Q: What is the target, and where does the binder sit on it?

The target sequence is: MSKIFLITYDLKEPGQDYSDLYEAIKGLGDWQHPLESVWMVKVNDFIVAQNIYDTLRPQIDENDLLFIVDITDRNRQGWLSKTVWTWLNKE

The starting binder sequence is: NPADEGEPASERAFRKKLREVLVENKREIREVKAAAGELSPKVVKARLAFLRLEIEIAKELLQ

In silico complex, binder last:
Amino acid sequence: MSKIFLITYDLKEPGQDYSDLYEAIKGLGDWQHPLESVWMVKVNDFIVAQNIYDTLRPQIDENDLLFIVDITDRNRQGWLSKTVWTWLNKE
Amino acid sequence: NPADEGEPASERAFRKKLREVLVENKREIREVKAAAGELSPKVVKARLAFLRLEIEIAKELLQ
Repeated sequence: MSKIFLITYDLKEPGQDYSDLYEAIKGLGDWQHPLESVWMVKVNDFIVAQNIYDTLRPQIDENDLLFIVDITDRNRQGWLSKTVWTWLNKE
Repeated sequence: NPADEGEPASERAFRKKLREVLVENKREIREVKAAAGELSPKVVKARLAFLRLEIEIAKELLQ
């Protein structure tokens, strides 16, 4: 079984190269990037938000903001692409 | 109560899944390394690091 985490951030340095952050997010597992500052990832169900935080925090600066929440099986609603909804609801 | 005595079926299933993660992640590490020349070096580094972290966590939970 897997968990789905929502990852969101506020990156304070316009024009800075944050590719290390984006590559670290992609390395977590199967992913979607539905909003500019929001990613969703599927990970093994023993993973907790602290594990993801520890992986991602080194890739951003002291002033950047990062928030991570487990959204597995939570009541969710939004206006997103069908691809994202299919991915979210897949078994 | 000893860990193997009176263990619920749900806990046995969870430990079995953890052992499967160890096997699966070690296999994926080999596959990622074998394909590394075809992938971004940063993606390879990030993926290997997280697969290894998952192995460490699974081992800790199995203790």

A: The target is a bacterial SinR family protein, possibly a single domain of it. Its site includes an acidic patch at D17, D20 and E23, a helix end around G27 and L28, and a stretch from V43 to I47 that presents the aromatic ring of F46. The binder, a 63-residue minibinder, meets it mainly through the second of two helices. All structures and binding effects described here are computed, not measured.

Q: The starting sequence is the first working design. What does the replacement F50I do, given that binder F50 rests against target L28, V43 and I47?

A: It brings a predicted loss, and the binder can no longer be placed reliably. Isoleucine is still hydrophobic, but it probably cannot fill the space that the broad ring covers.

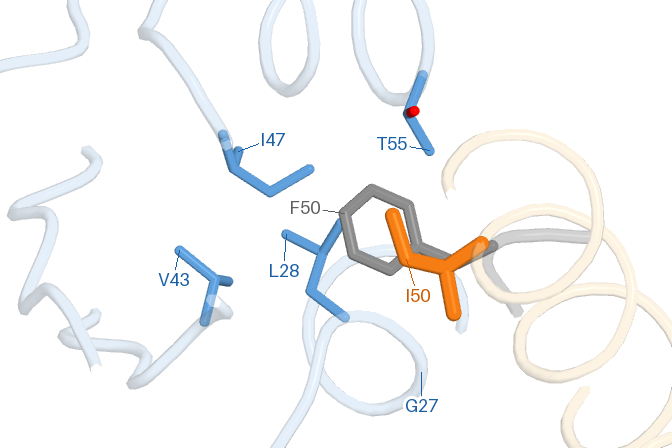
F50I is shown with the old side chain in gray, the new one in orange, and target residues including L28, V43 and I47 in blue. Each close-up shows one of several predicted models, with close polar atoms joined by dashes; the text counts only contacts that most of the models share.

Q: What about K42R, F50E and I57T together? Besides F50's contacts, these involve K42's bonds to target S19 and D20, and I57's packing against target F46 and N51.

A: This design comes out far behind in the prediction, with no dependable pose. A charge facing hydrophobic side chains is a plausible cause, though the three effects cannot be separated.

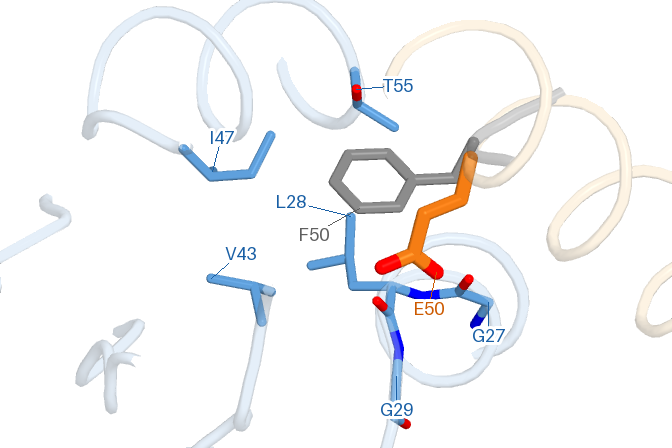
F50E is laid onto the earlier design's pose beside target L28, V43 and I47.

Q: Binder I57 and L61 both lean on target F46. How do I57V and L61F fare?

A: They are expected to hurt. The binder's placement is uncertain, so contacts offer no explanation, but shrinking one side chain while enlarging the other may spoil the fit around that ring.

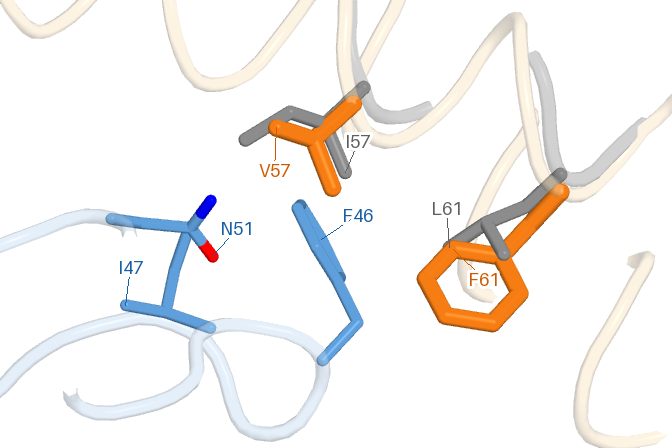
I57V and L61F appear with target F46, I47 and N51.

Q: And I57P alone, replacing the isoleucine that lies against target F46 and N51?

A: The prediction is a loss, again without a trustworthy pose. Proline lacks the backbone hydrogen that a helix needs for its bonding, so it may distort the binder's second helix.

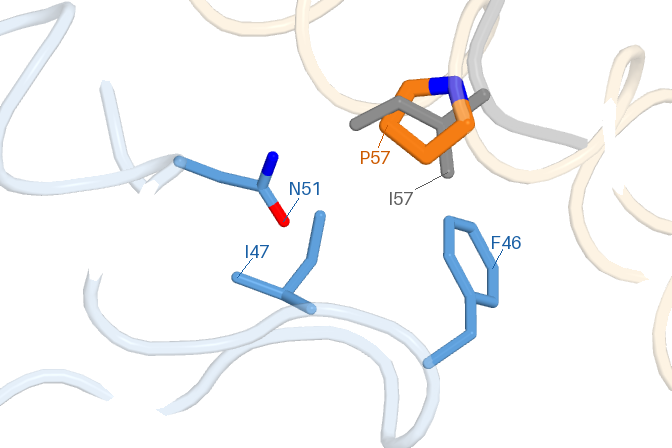
I57P is overlaid on the earlier design's pose near target F46 and N51.

Q: Binder V43 touches target E23, while binder E54 hydrogen-bonds to target N44 and lies against F46. What happens with V43Y and E54H?

A: The pair gives a predicted gain, and both enter the working design. Y43 reaches target K26 and G27, while H54 keeps the hydrogen bond and contacts target F46 and I47. Binder F50 also picks up target T55. The tyrosine's larger surface may help, but this design alone cannot divide the credit.

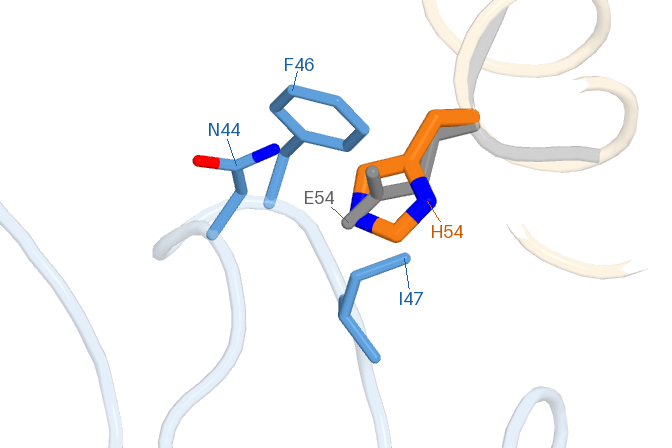
E54H is shown beside target N44, F46 and I47.

Q: How about L18S, S40D and F50S? L18 touches target F46, S40 grazes target E23, and F50 covers the patch around target L28.

A: A large loss is predicted, and no reliable pose emerges. The serines remove much hydrophobic surface, and the aspartate may be repelled by target E23. Any of these could contribute.

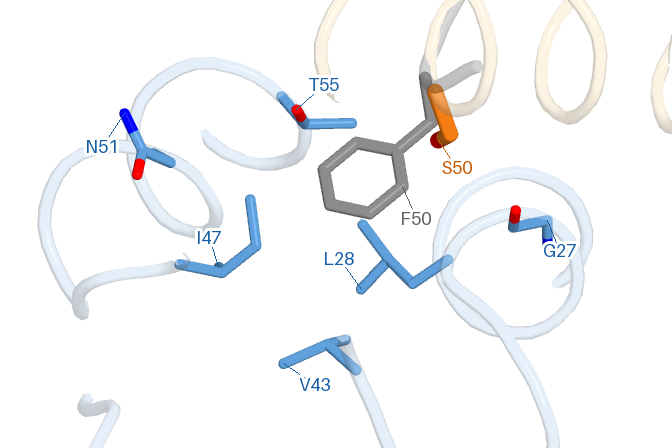
F50S is drawn with target L28, V43, I47 and T55.

Q: What follows from Y43S, F50D and L61V? Y43 lies on target K26 and G27, F50 on the target's L28 patch, and L61 on target F46.

A: The design falls far behind in the prediction, its placement unresolved. All three side chains shrink, which probably weakens packing along the helix, and aspartate brings a charge to a nonpolar surface.

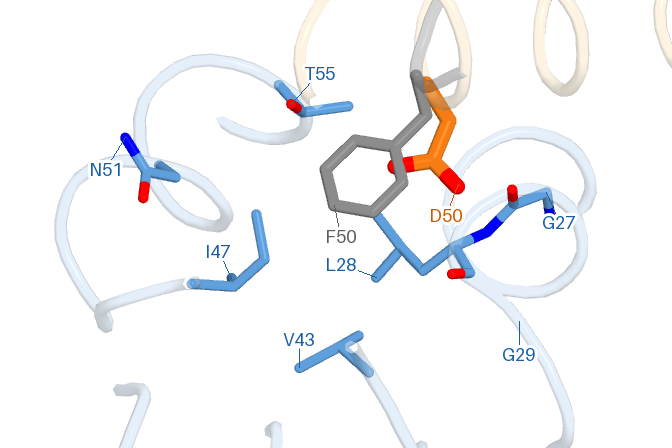
F50D is superimposed on the earlier design's pose near target L28, V43 and I47.

Q: Binder S40, in the loop between the helices, only brushes target E23. What does S40N do?

A: It comes out ahead in the prediction and joins the working design. N40 sits properly against target E23, and binder Y43 now touches that residue too. The longer, uncharged side chain seems to close a gap at the edge of the interface.

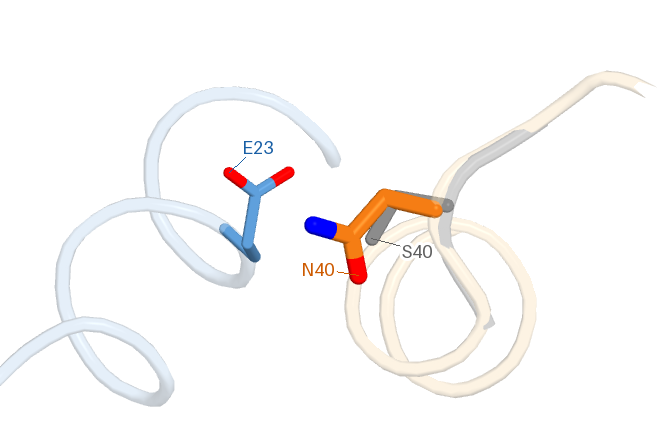
S40N is shown next to target E23.

Q: What if I57M and L61R replace two of the binder's contacts with target F46?

A: That is expected to hurt. M57 touches target F46 and N51, but R61 makes only glancing contact with the ring. A flexible, charged arginine is probably a poorer cover for it than leucine, although the methionine may share the blame.

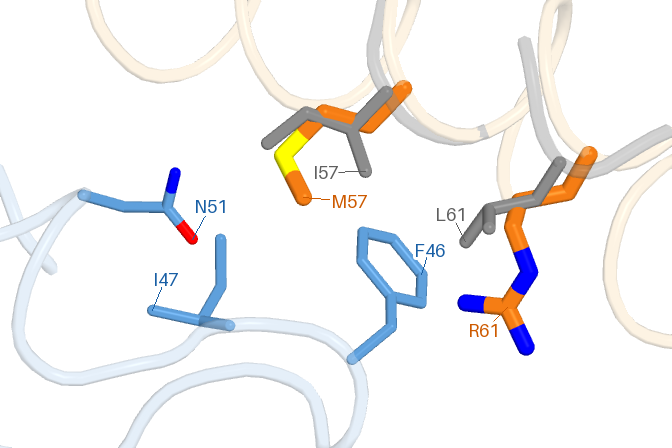
I57M and L61R are drawn beside target F46, I47 and N51.

Q: Binder K17 forms a salt bridge with target D45, and binder K42 now pairs with target D17 and D20 while bonding to S19. How do K17Q and K42T do?

A: They produce a predicted loss. Q17 has no lasting contact, and T42 hydrogen-bonds to target D20 but cannot form salt bridges. Binder F50 and L53 gain contact with target N51, apparently too little to offset removing two positive charges from beside acidic residues.

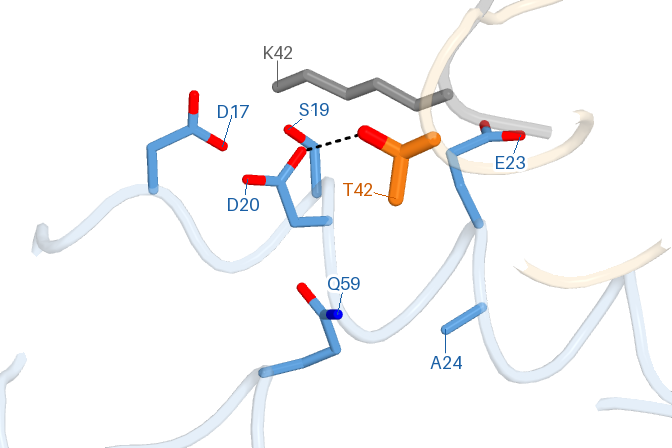
K42T appears with target D17, S19, D20 and E23.

Q: And A46S, I57V and L61A? Binder A46 meets target A24, and the other two rest on target F46.

A: The predicted loss is large. S46 and V57 keep their partners, and binder L53 reaches target N51, but A61 and binder H54 both lose target F46. Uncovering that ring is a likely cause, though no replacement is isolated here.

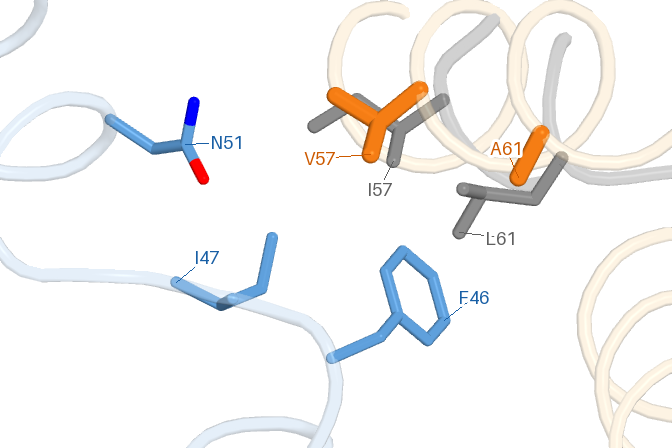
I57V and L61A are shown with target F46, I47 and N51.

Q: Binder E7 sits in a loop with no steady partner on the target. Does E7L matter?

A: The prediction is essentially unchanged, so the working design keeps E7. Leucine makes no stable contact either, which presumably explains the result.

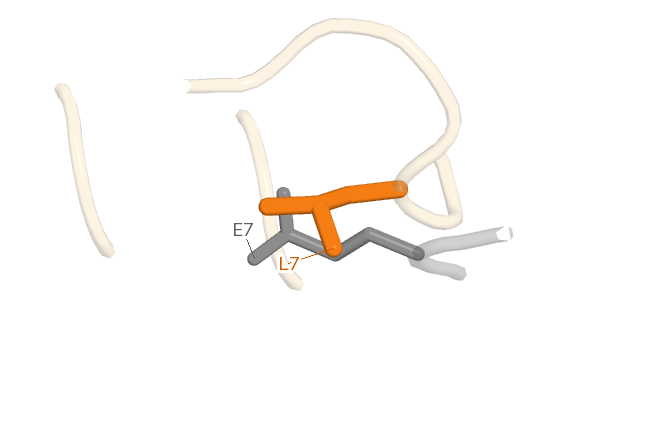
E7L is shown with no target residue close enough to draw.

Q: What about K17R with N40S, where K17 pairs with target D45 and N40 touches target E23?

A: This design comes out behind in the prediction. R17 preserves the salt bridge, but S40 hardly reaches target E23, and binder Y43 loses it. Since S40N alone is a predicted gain, its reversal is the likelier cause.

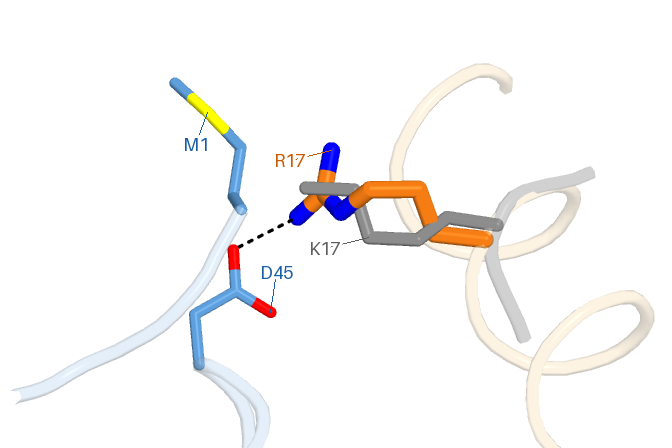
K17R is drawn beside target M1 and D45.

Q: Binder R47 hydrogen-bonds to the backbone of target G27 and L28, and F50 contacts target L28, I47 and T55. What do R47E and F50P do?

A: They are expected to hurt badly. The binder shifts, E47 holds no steady contact, and P50 lies over target G27, L28 and G29. Some contacts form elsewhere, but binder N40 loses target E23 and binder K42 loses its bond to target S19. Glutamate cannot donate hydrogen bonds as arginine does, and proline may bend the helix, so both probably contribute.

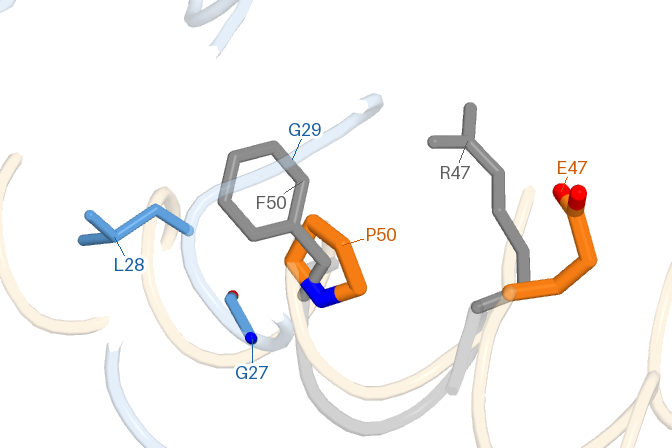
F50P and R47E are shown near target G27, L28 and G29, with the old binder laid onto the new pose.

Q: Binder H54 bonds to target N44 and packs against it, F46 and I47. How does H54E, a return to the starting residue, turn out?

A: It gives a large predicted gain and is carried into the working design. E54 keeps the hydrogen bond and touches target F46, but adds no contact, so the contacts do not explain the gain. The result suggests that V43Y drives the earlier paired gain, in spite of the histidine.

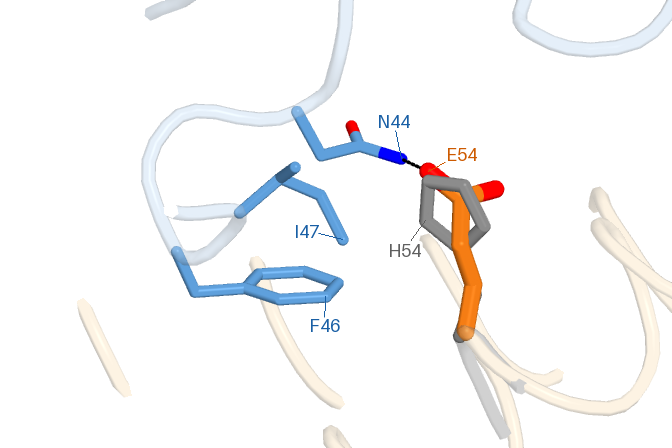
H54E appears with target N44, F46 and I47.

Q: What of E7L, K17R and V21A together? E7 still has no partner, K17 now just touches target M1, and V21 rests on target F46.

A: They come out ahead in the prediction, and the working design takes all three. L7 remains free, R17 touches target M1 and forms a salt bridge with D45, and A21 still meets target F46. Binder E54, I57 and A58 gain contacts with target I47, N51 and F46, respectively. Arginine's reach may help, and alanine may let the helices settle closer, but neither is tested alone.

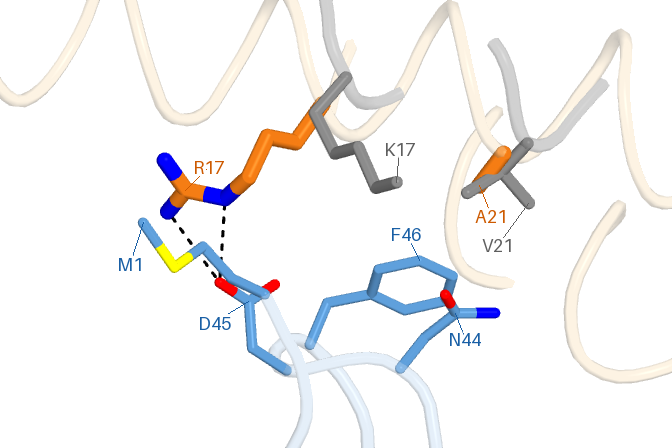
K17R and V21A are drawn with target M1, D45 and F46.

Q: How do A9P, E24S and E54Q compare? Binder A9 and E24 have no stable contacts, while E54 bonds to target N44 and touches F46 and I47.

A: The design is about level in the prediction and is not adopted. P9 and S24 stay out of the interface, and Q54 reproduces the glutamate's contacts. Shape and hydrogen bonding may therefore matter more than charge at this position.

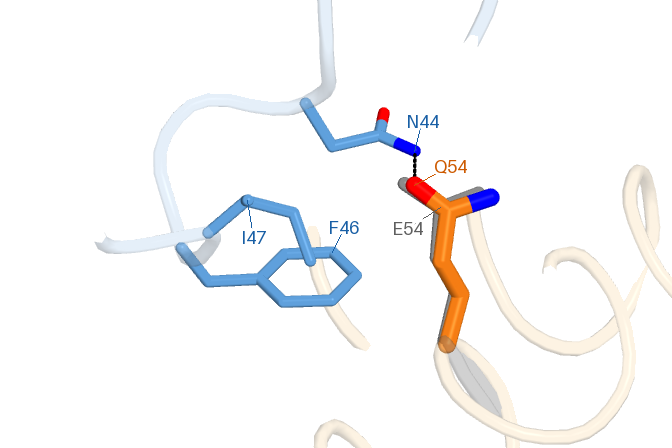
E54Q is shown beside target N44, F46 and I47.

Q: And F14L, K42R and A46G? F14 touches target F46, K42 engages target D17, S19 and D20, and binder A46 meets target A24.

A: Together they bring a predicted loss. R42 retains the lysine's bonds and binder F50 gains target V43, but L14 and G46 lose their contacts. Reduced packing, perhaps with glycine loosening the helix, is a reasonable explanation.

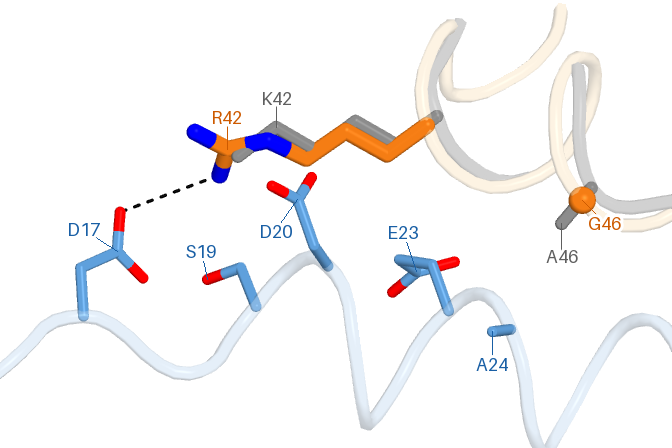
K42R and A46G appear with target D17, S19, D20, E23 and A24.

Q: Which design is best overall?

A: The one carrying E7L, K17R, V21A, S40N and V43Y, with E54 as in the start. It is far ahead of the starting binder in the prediction, and its interface is modelled with confidence.

Its sequence is: NPADEGLPASERAFRKRLREALVENKREIREVKAAAGELNPKYVKARLAFLRLEIEIAKELLQ

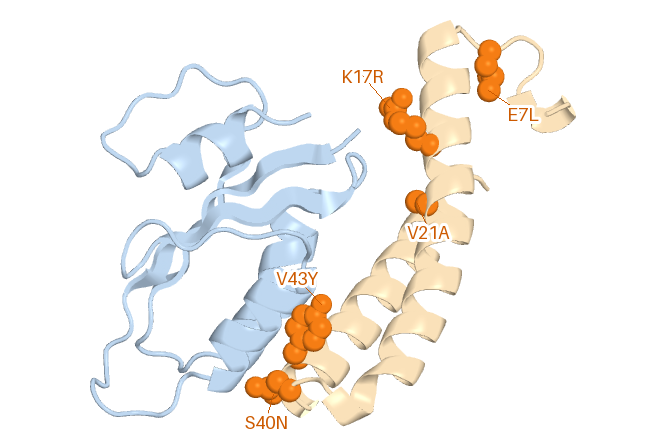
The whole complex shows the target in pale blue and the binder in pale orange, with side chains that differ from the start as orange spheres.

Q: What does this target want from a binder?

A: The predictions favor two hydrophobic anchors. One is phenylalanine at binder position 50, against target L28, I47 and T55, where even isoleucine falls short. The other is a nonpolar cradle for target F46, formed by binder F14, L18, A21, I57, A58 and L61.

Around these, they favor positive side chains at binder positions 17 and 42, facing target D45 and the D17 and D20 pair, and arginine at 47 for the backbone of target G27 and L28, although that evidence comes from combined replacements. Binder N40 and Y43 suit the edge near target E23. At binder position 54, glutamate or glutamine is preferred to histidine as the partner for target N44.

They disfavor proline in the second helix, small or acidic residues at position 50, removing the positive charges, and combinations that leave target F46 less covered.